Replacements in a nanobody against a bacterial N-acetyltransferase domain

The target was an N-acetyltransferase domain-containing protein from Pseudomonadota.

Target sequence: MEDFTAIDMFDIFAGDRHAEIVDNRLLVAEIDGHVVGYVSWLPGGFVGRDYITFLNVDPSHERRGIGRALLQAAEAAIGAGRVFVSTEDDNHAMLALLRVEGWIHAGAVAGANAGDRAEMFFYKDRPARAEEETS

Starting nanobody, numbered sequentially: EVQLVESGGGLVQPGGSLRLSCAASGRTFSILMIGWFRQAPGKGRELVASILWGGDATYYPDSVEGRFTISRDNAKRMVYLQMNSLRAEDTAVYYCAASLGVRLSGNYDYWGQGTQVTVSS

Co-folded model of the target and the binder:
């Protein structure tokens, strides 16, 4: 029972996520005091553009709007400009979420993953936070 | 500090509708989630709807199943709860609350004074 990948996503904060936590590049989602998902990003992480590196939701809480909340929270935290995200071509839930949320398909990269699955890339242009002129 | 002021409560017949409003002021730039909670006499507070402050992602518990809609107008710093098909069981004090984290439900950081909603024939 050591490989609790879905449950152990809470435990991955102790692993490779330390840099994102220290740099304030990670947000967690909570329900009633329990972490149920997280999102992380890397400024400049995709050919100089901002890149959402991870978006994970506890499988027992899927289809509850958690992924959408995390995606929008990351967009707000990243701010203006073009931001990229990617997922494997068989991740139908993430693909559907990206389309509903207005992300634009940018292409696919064969060879990015172990095995035959392509990595599908998407971007969204966040407008500059133009000062709302007092009128 | 964040201040929250609710309005729009009142007496309504079963099957009726009511819209609650919440005015937010103070350091609202730090808010990540805002939501409506309710508390019936002798019961604990429970979430009825929450929304991301910087977006439109929403979260609803099963108990309100399609009858309530949360919305916001960040330019006016207002959050609304549209309540339709009201039932006697919806009678409670309704609170607006704000969270500095992405808490879809749970104990939020700032709370309003509450507004009474009574569903009675």
């Amino acid at each position: 029972m050591e490989d609790f990948t879905a449950i152990d996503m809470f435990d991955i904060f102790a692993g490779d996520r330390h840099a994102e936590i220290v740099d304030n590049r990670l947000l967690v989602a909570e329900i009633d005091g329990h972490v149920v998902g997280y999102v992380s990003w890397l400024p400049g992480g995709f050919v100089g553009r901002d890149y959402i590196t991870f978006l994970n939701v506890d499988p027992s809480h899927e289809r509850r709007g958690i992924g959408r909340a995390l995606l929008q929270a990351a967009e707000a935290a990243i701010g203006a400009g073009r931001v990229f995200v990617s997922t494997e071509d068989d991740n139908h839930a993430m693909l559907a979420l990206l389309r509903v949320e207005g992300w634009i398909h940018a292409g696919a990269v064969a060879g990015a993953n172990a095995g035959d699955r392509a990595e599908m890339f998407f971007y969204k242009d966040r407008p500059a936070r133009a000062e709302e002129e007092t009128s | 500090e964040v201040q929250l002021v609710e309005s729009g409560g009142g007496l309504v017949q079963p099957g009726g509708s009511l819209r609650l409003s919440c005015a937010a002021s103070g350091r609202t730039f730090s808010i990540l989630m805002i939501g409506w909670f309710r508390q019936a006499p002798g019961k604990g507070r429970e979430l009825v709807a929450s929304i991301l402050w910087g977006g439109d992602a929403t979260y609803y518990p099963d108990s309100v199943e399609g009858r309530f809609t949360i919305s916001r107008d960040n330019a006016k710093r207002m959050v609304y709860l549209q309540m339709n098909s009201l039932r006697a069981e919806d009678t409670a004090v309704y609170y607006c609350a704000a969270s500095l984290g992405v808490r879809l439900s749970g104990n939020y950081d700032y709370w309003g004074q509450g507004t009474q909603v009574t569903v009675s024939s």

All structures and binding effects were computed rather than measured, and may be mistaken.

In our computational screen, p.Tyr59Lys was predicted to weaken binding greatly. Tyr59, in the binder's CDR2, had rested against target Ile31 and Arg64 and hydrogen-bonded to the arginine. The lysine variant could not be placed reliably on the target. Losing a broad ring and bringing a positive charge near Arg64 may both have hurt.

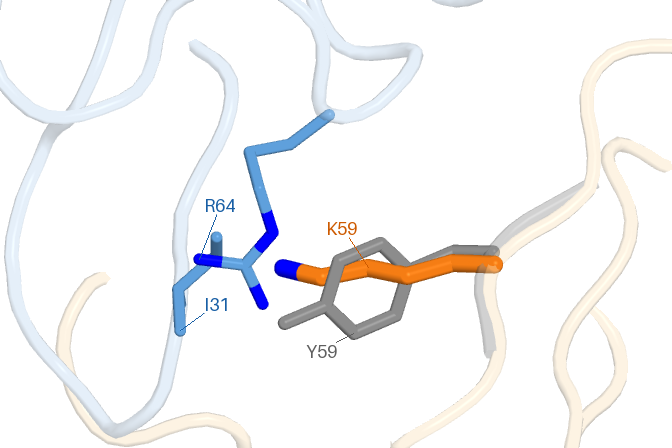
Binder p.Tyr59Lys overlaid on the parent's pose near target Ile31 and Arg64, with the old side chain gray, the new one orange and target residues blue. Here and below, any dashes link polar atoms that lie close in one sampled model; the discussion ignores those that don't recur across predictions.

The p.Gly55Tyr+p.Leu104Tyr replacements sharply reduced predicted affinity. Binder Gly55 in CDR2 had grazed target Gln72, while Leu104 in CDR3 had lain against target Ile31 and Ile66 and made a backbone hydrogen bond with Glu30. No dependable pose emerged, and either bulky ring could have been responsible.

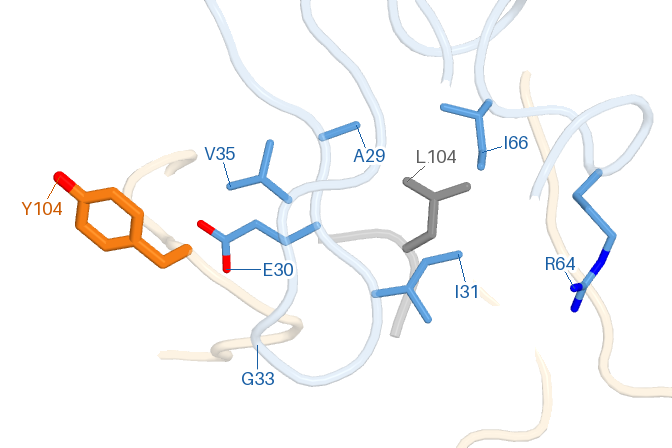
Binder p.Leu104Tyr overlaid on the parent's pose among target Glu30, Ile31, Arg64 and Ile66.

The binder bearing p.Gly55Ser was expected to stick far less well than the parent sequence. Even this small addition beside target Gln72 left the pose uncertain. So light a contact did not explain the loss, but the loop may have needed a backbone shape, or a tight clearance, that suits only glycine.

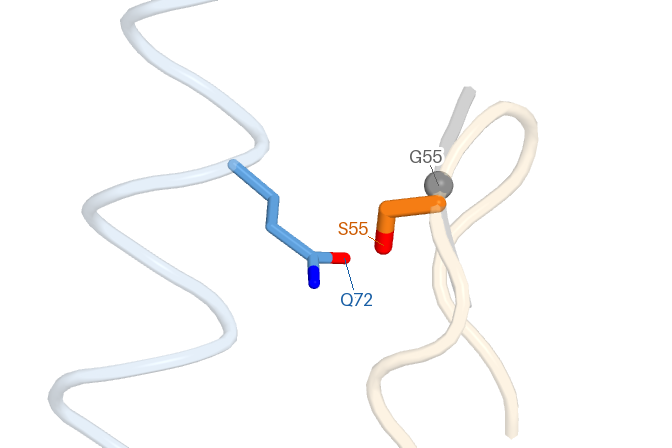
Binder p.Gly55Ser overlaid on the parent's pose beside target Gln72.

For variant p.Gly55Thr+p.Ala57Leu, modelled binding was greatly diminished. Binder Ala57 had sat against Arg68 and Ala69 of a target helix, its backbone hydrogen-bonded to Gln72. The variant found no convincing position. Leucine may have crowded the helix, although losing Gly55 could have been enough.

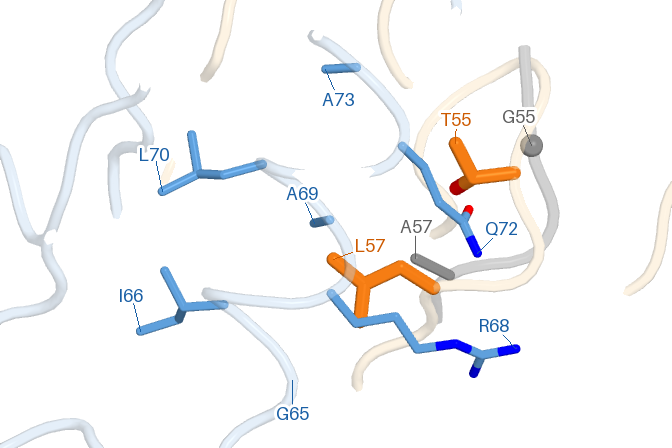
Binder p.Gly55Thr+p.Ala57Leu overlaid on the parent's pose near target Arg68, Ala69, Gln72 and Ala73.

Predicted affinity following p.Gly55Asn+p.Asp56Tyr turned out much lower. Binder Asp56 had formed a salt bridge with target Arg68 and hydrogen bonds to Gln72 through both backbone and side chain, despite lying near the like-charged Glu101. Tyrosine could not supply that salt bridge, but with Gly55 also replaced and the pose unresolved, the effects were inseparable.

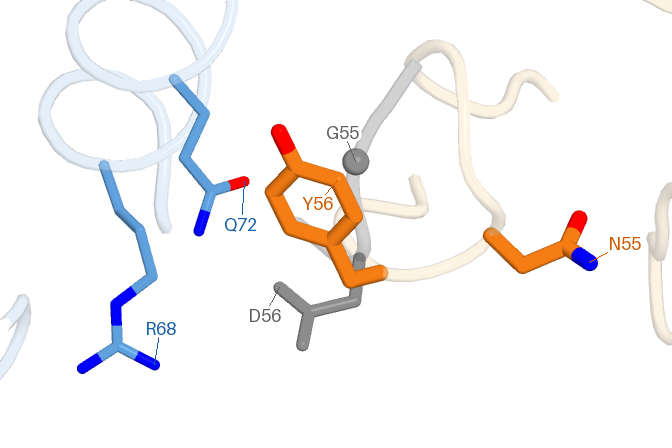
Binder p.Gly55Asn+p.Asp56Tyr with target Arg68 and Gln72.

In the screen, p.Arg103Gln+p.Gly106Asn was predicted to weaken binding severely. In the binder's CDR3, Arg103 had lain along target Glu30 in a salt bridge, and the Gly106 backbone had hydrogen-bonded to target Asp32. The variant gave no trustworthy pose. Glutamine removed the complementary charge and asparagine may have strained the loop, but neither was tested alone.

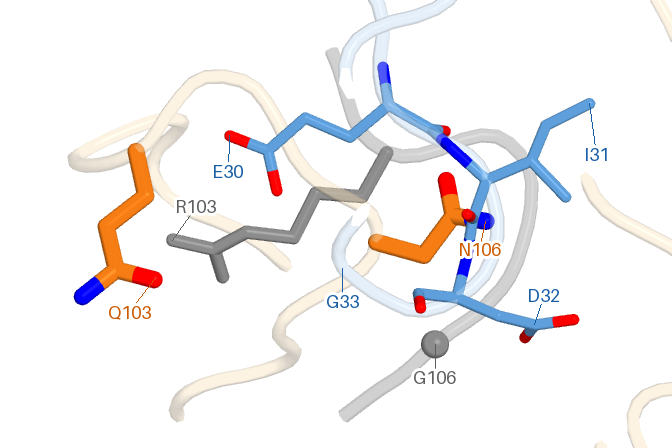
Binder p.Arg103Gln+p.Gly106Asn overlaid on the parent's pose near target Glu30, Ile31 and Asp32.

The p.Leu32Lys replacement enhanced predicted affinity for the target. Leu32 in the binder's CDR1 had only brushed target Leu27, whereas lysine settled against it, probably using the long hydrocarbon part of its side chain. Binder Asp56 also no longer lay close to target Glu101. Either change might have helped, and this variant became the parent sequence.

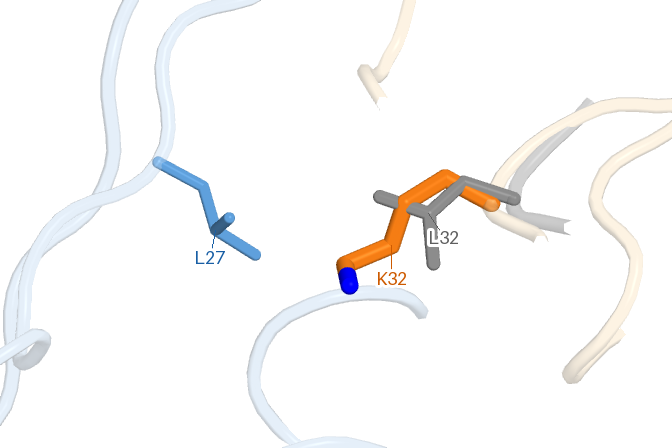
Binder p.Leu32Lys beside target Leu27.

The binder bearing p.Leu104Ile was expected to stick less well than the new parent sequence. Isoleucine kept the backbone bond to target Glu30 and the contact with Ile31 but lost Ile66, and binder Tyr59 lost its own contact with Ile31. Branching nearer the backbone apparently fitted this hydrophobic patch less well.

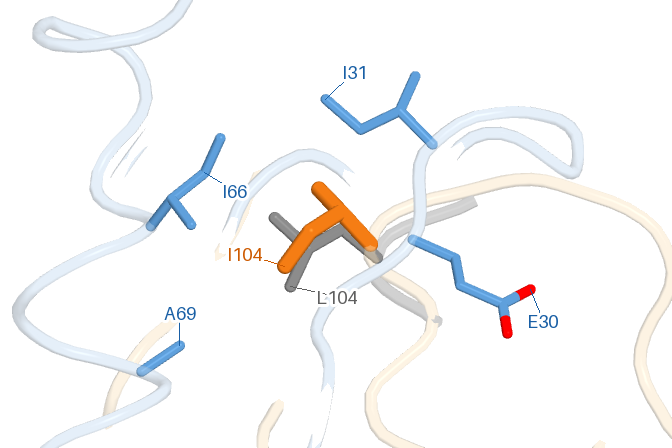
Binder p.Leu104Ile with target Glu30, Ile31, Ile66 and Ala69.

For variant p.Asp56Gly, computed binding was greatly diminished. The backbone hydrogen bond to target Gln72 survived, but the side-chain bond to Gln72 and the salt bridge with Arg68 disappeared. This single replacement suggested that the binder's carboxylate was a major anchor on the helix.

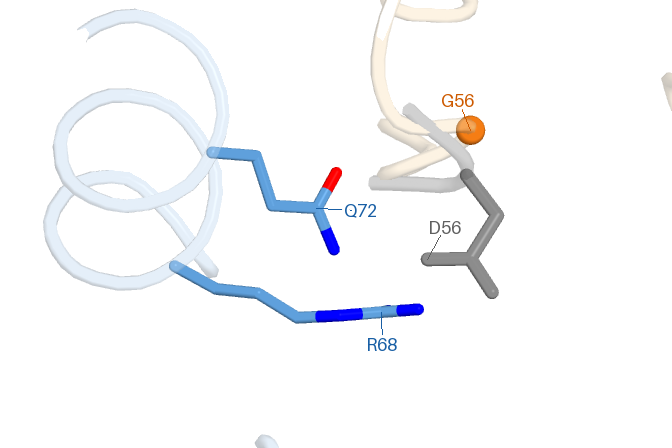
Binder p.Asp56Gly with target Arg68 and Gln72.

Predicted affinity following p.Gly26Leu turned out essentially unchanged. Binder Gly26 in CDR1 had skimmed Thr134 and Ser135 at the target's C-terminus, and leucine made no lasting contact. The added hydrophobic surface seemingly found no partner, and the replacement was not kept.

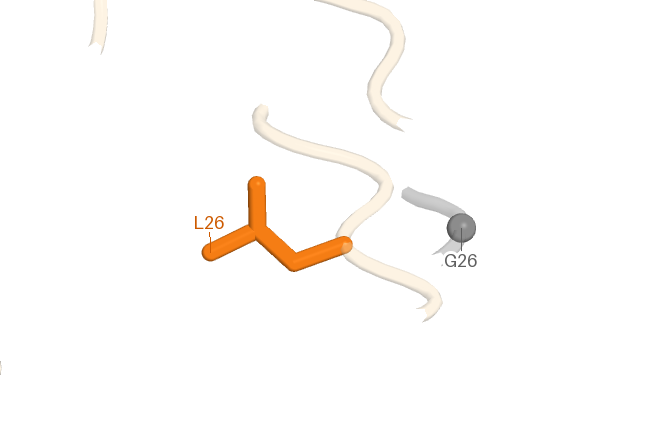
Binder p.Gly26Leu, with no target residue near enough to draw.

In the screen, p.Gly26Asp+p.Leu52Gly was predicted to weaken binding greatly. Binder Leu52 in CDR2 had leaned on target Gln72 and Ala73, but neither new residue held a contact, and the pose shifted. Binder Asp56 lost its hydrogen bonds to Gln72, and Ala57 moved from target Arg68 toward Gly65. New contacts of binder Lys32 with Ala73 and Asp56 with Arg68 did not compensate. Since position 26 had tolerated leucine, removal of Leu52 was the likelier cause, though it was not isolated.

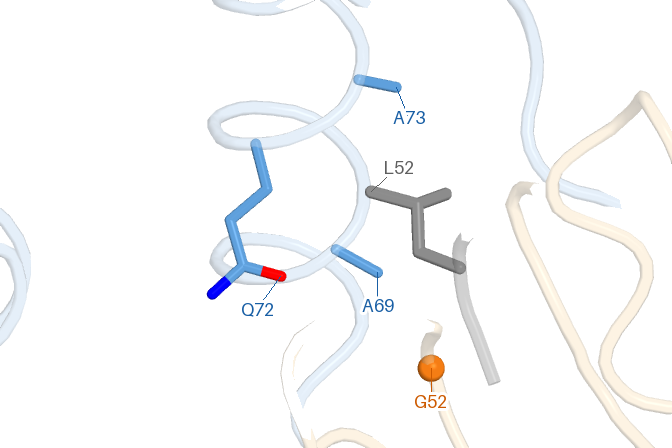
Binder p.Leu52Gly with target Ala69, Gln72 and Ala73.

The p.Arg27Tyr replacement was roughly neutral with respect to predicted affinity. Neither side chain at this CDR1 position of the binder engaged the target consistently, which probably explained why trading a charge for a ring mattered so little. The parent sequence was retained.

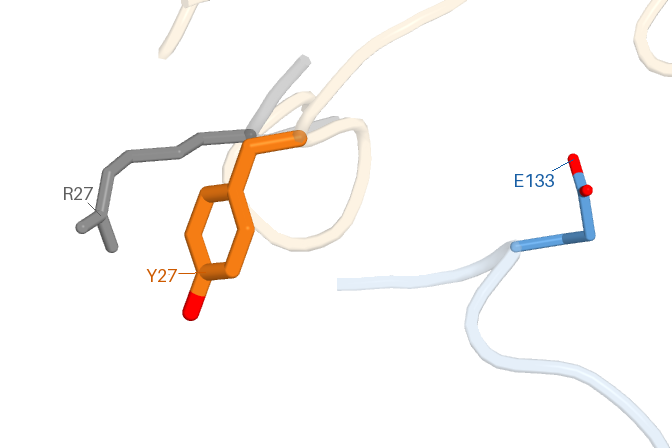
Binder p.Arg27Tyr near target Glu133.

The binder bearing p.Phe29Ser was expected to stick about as well as the parent sequence. Phe29 in CDR1 had rested against target Glu133, whereas serine only glanced off Glu132 and Ser135. The ring's contact with this acidic tail appeared to be worth little, and the variant was not adopted.

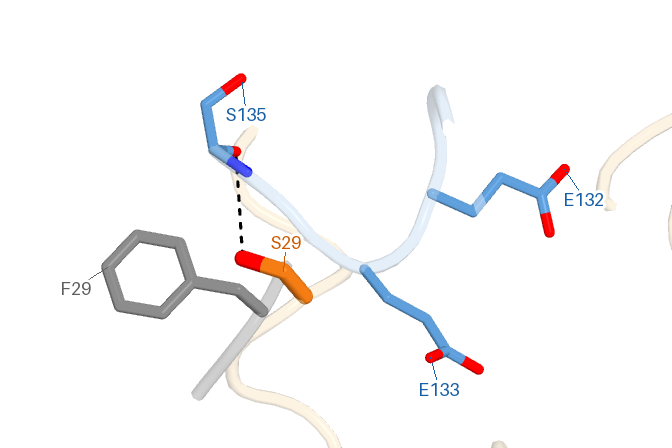
Binder p.Phe29Ser with target Glu132, Glu133 and Ser135.

For variant p.Phe29Ser+p.Gly54Leu, modelled binding was enhanced. Binder Ser29 made no persistent contact, but Leu54 in CDR2 nestled against target Ala76, which glycine had scarcely reached. Binder Leu52 also gained contact with target Ala69, although Asp56 again lay near Glu101. Because p.Phe29Ser alone had been neutral, the gain probably came from leucine covering more of the helix's nonpolar face. Both replacements entered the parent sequence.

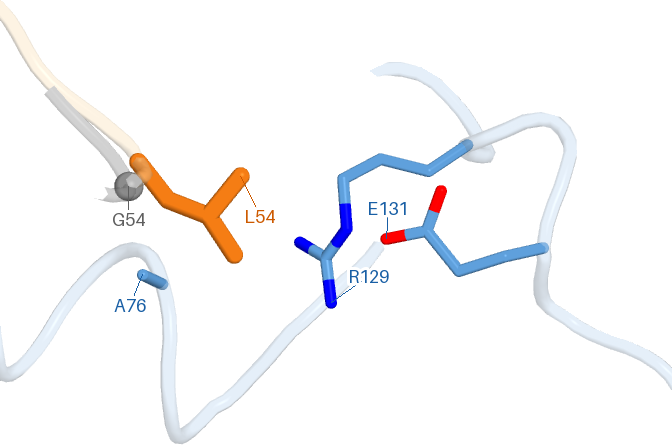
Binder p.Gly54Leu with target Ala76, Arg129 and Glu131.

Predicted affinity following p.Leu104Ile, now made in this updated parent sequence, turned out lower. As before, the binder's isoleucine held target Glu30 and Ile31 but missed Ile66, and binder Tyr59 parted from Ile31. The repetition supported a preference for leucine's shape over hydrophobicity alone.

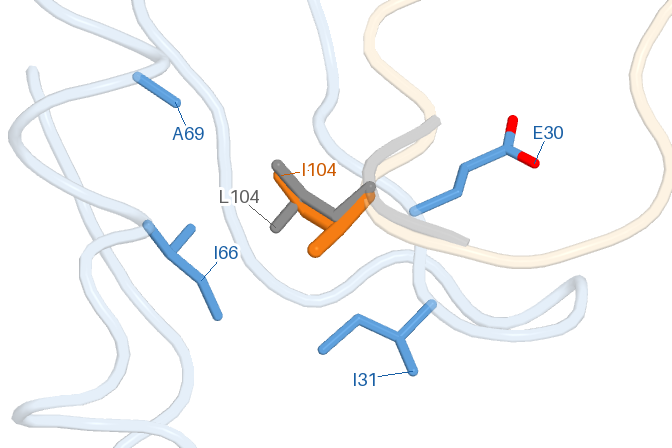
Binder p.Leu104Ile in the updated parent, with target Glu30, Ile31, Ile66 and Ala69.

In the screen, p.Leu54Ile+p.Tyr59Arg was predicted to weaken binding greatly. Binder Ile54 preserved the contact with target Ala76. Arg59, however, lost the tyrosine's contact with target Ile31 and its hydrogen bond to Arg64, which it now only grazed. Together with the earlier lysine result, this pointed to position 59, although a cost from Ile54 could not be excluded.

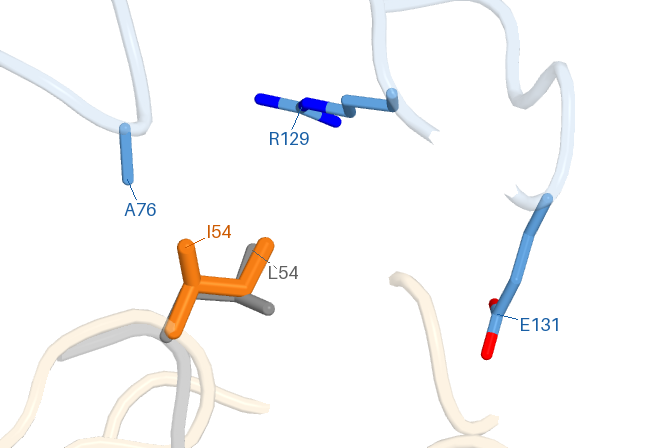
Binder p.Leu54Ile with target Ala76, Arg129 and Glu131.

The best design overall carried p.Phe29Ser+p.Leu32Lys+p.Gly54Leu. It was predicted to bind far better than the starting nanobody, with moderate confidence in the modelled interface.

Final sequence: EVQLVESGGGLVQPGGSLRLSCAASGRTSSIKMIGWFRQAPGKGRELVASILWLGDATYYPDSVEGRFTISRDNAKRMVYLQMNSLRAEDTAVYYCAASLGVRLSGNYDYWGQGTQVTVSS

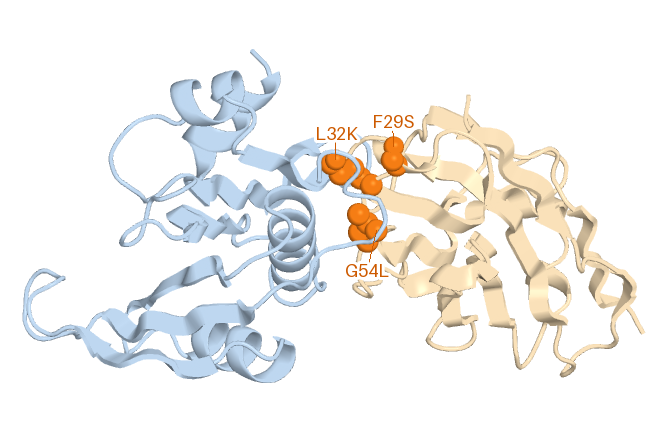
The whole final complex, with the target pale blue, the binder pale orange and side chains that differ from the start as orange spheres.

The predictions favored a binder that gripped both a helix and a strand of this target. On the helix, they favored an acidic binder Asp56 for target Arg68 and Gln72, with nonpolar Leu52 against Ala69 and Gln72 and Leu54 against Ala76. They also favored keeping Gly55, since every variant without it fared badly. The small Ala57 fitted against the helix, though its replacement was never tested alone.

On the strand, binder Val102 and Leu104 made backbone hydrogen bonds with target Glu30, Arg103 matched its charge, and Ser105 and Gly106 hydrogen-bonded to the adjoining Asp32. Here the predictions favored leucine at binder position 104 to reach both Ile31 and Ile66, tyrosine at 59 to span Ile31 and Arg64, and the long lysine at 32 against Leu27. Binder positions 26, 27 and 29, near the target's tail, offered little. The changes to avoid, by these predictions, were a side chain at 55, a positive charge at 59, isoleucine at 104, and removal of the side chain at 56 or, probably, at 52.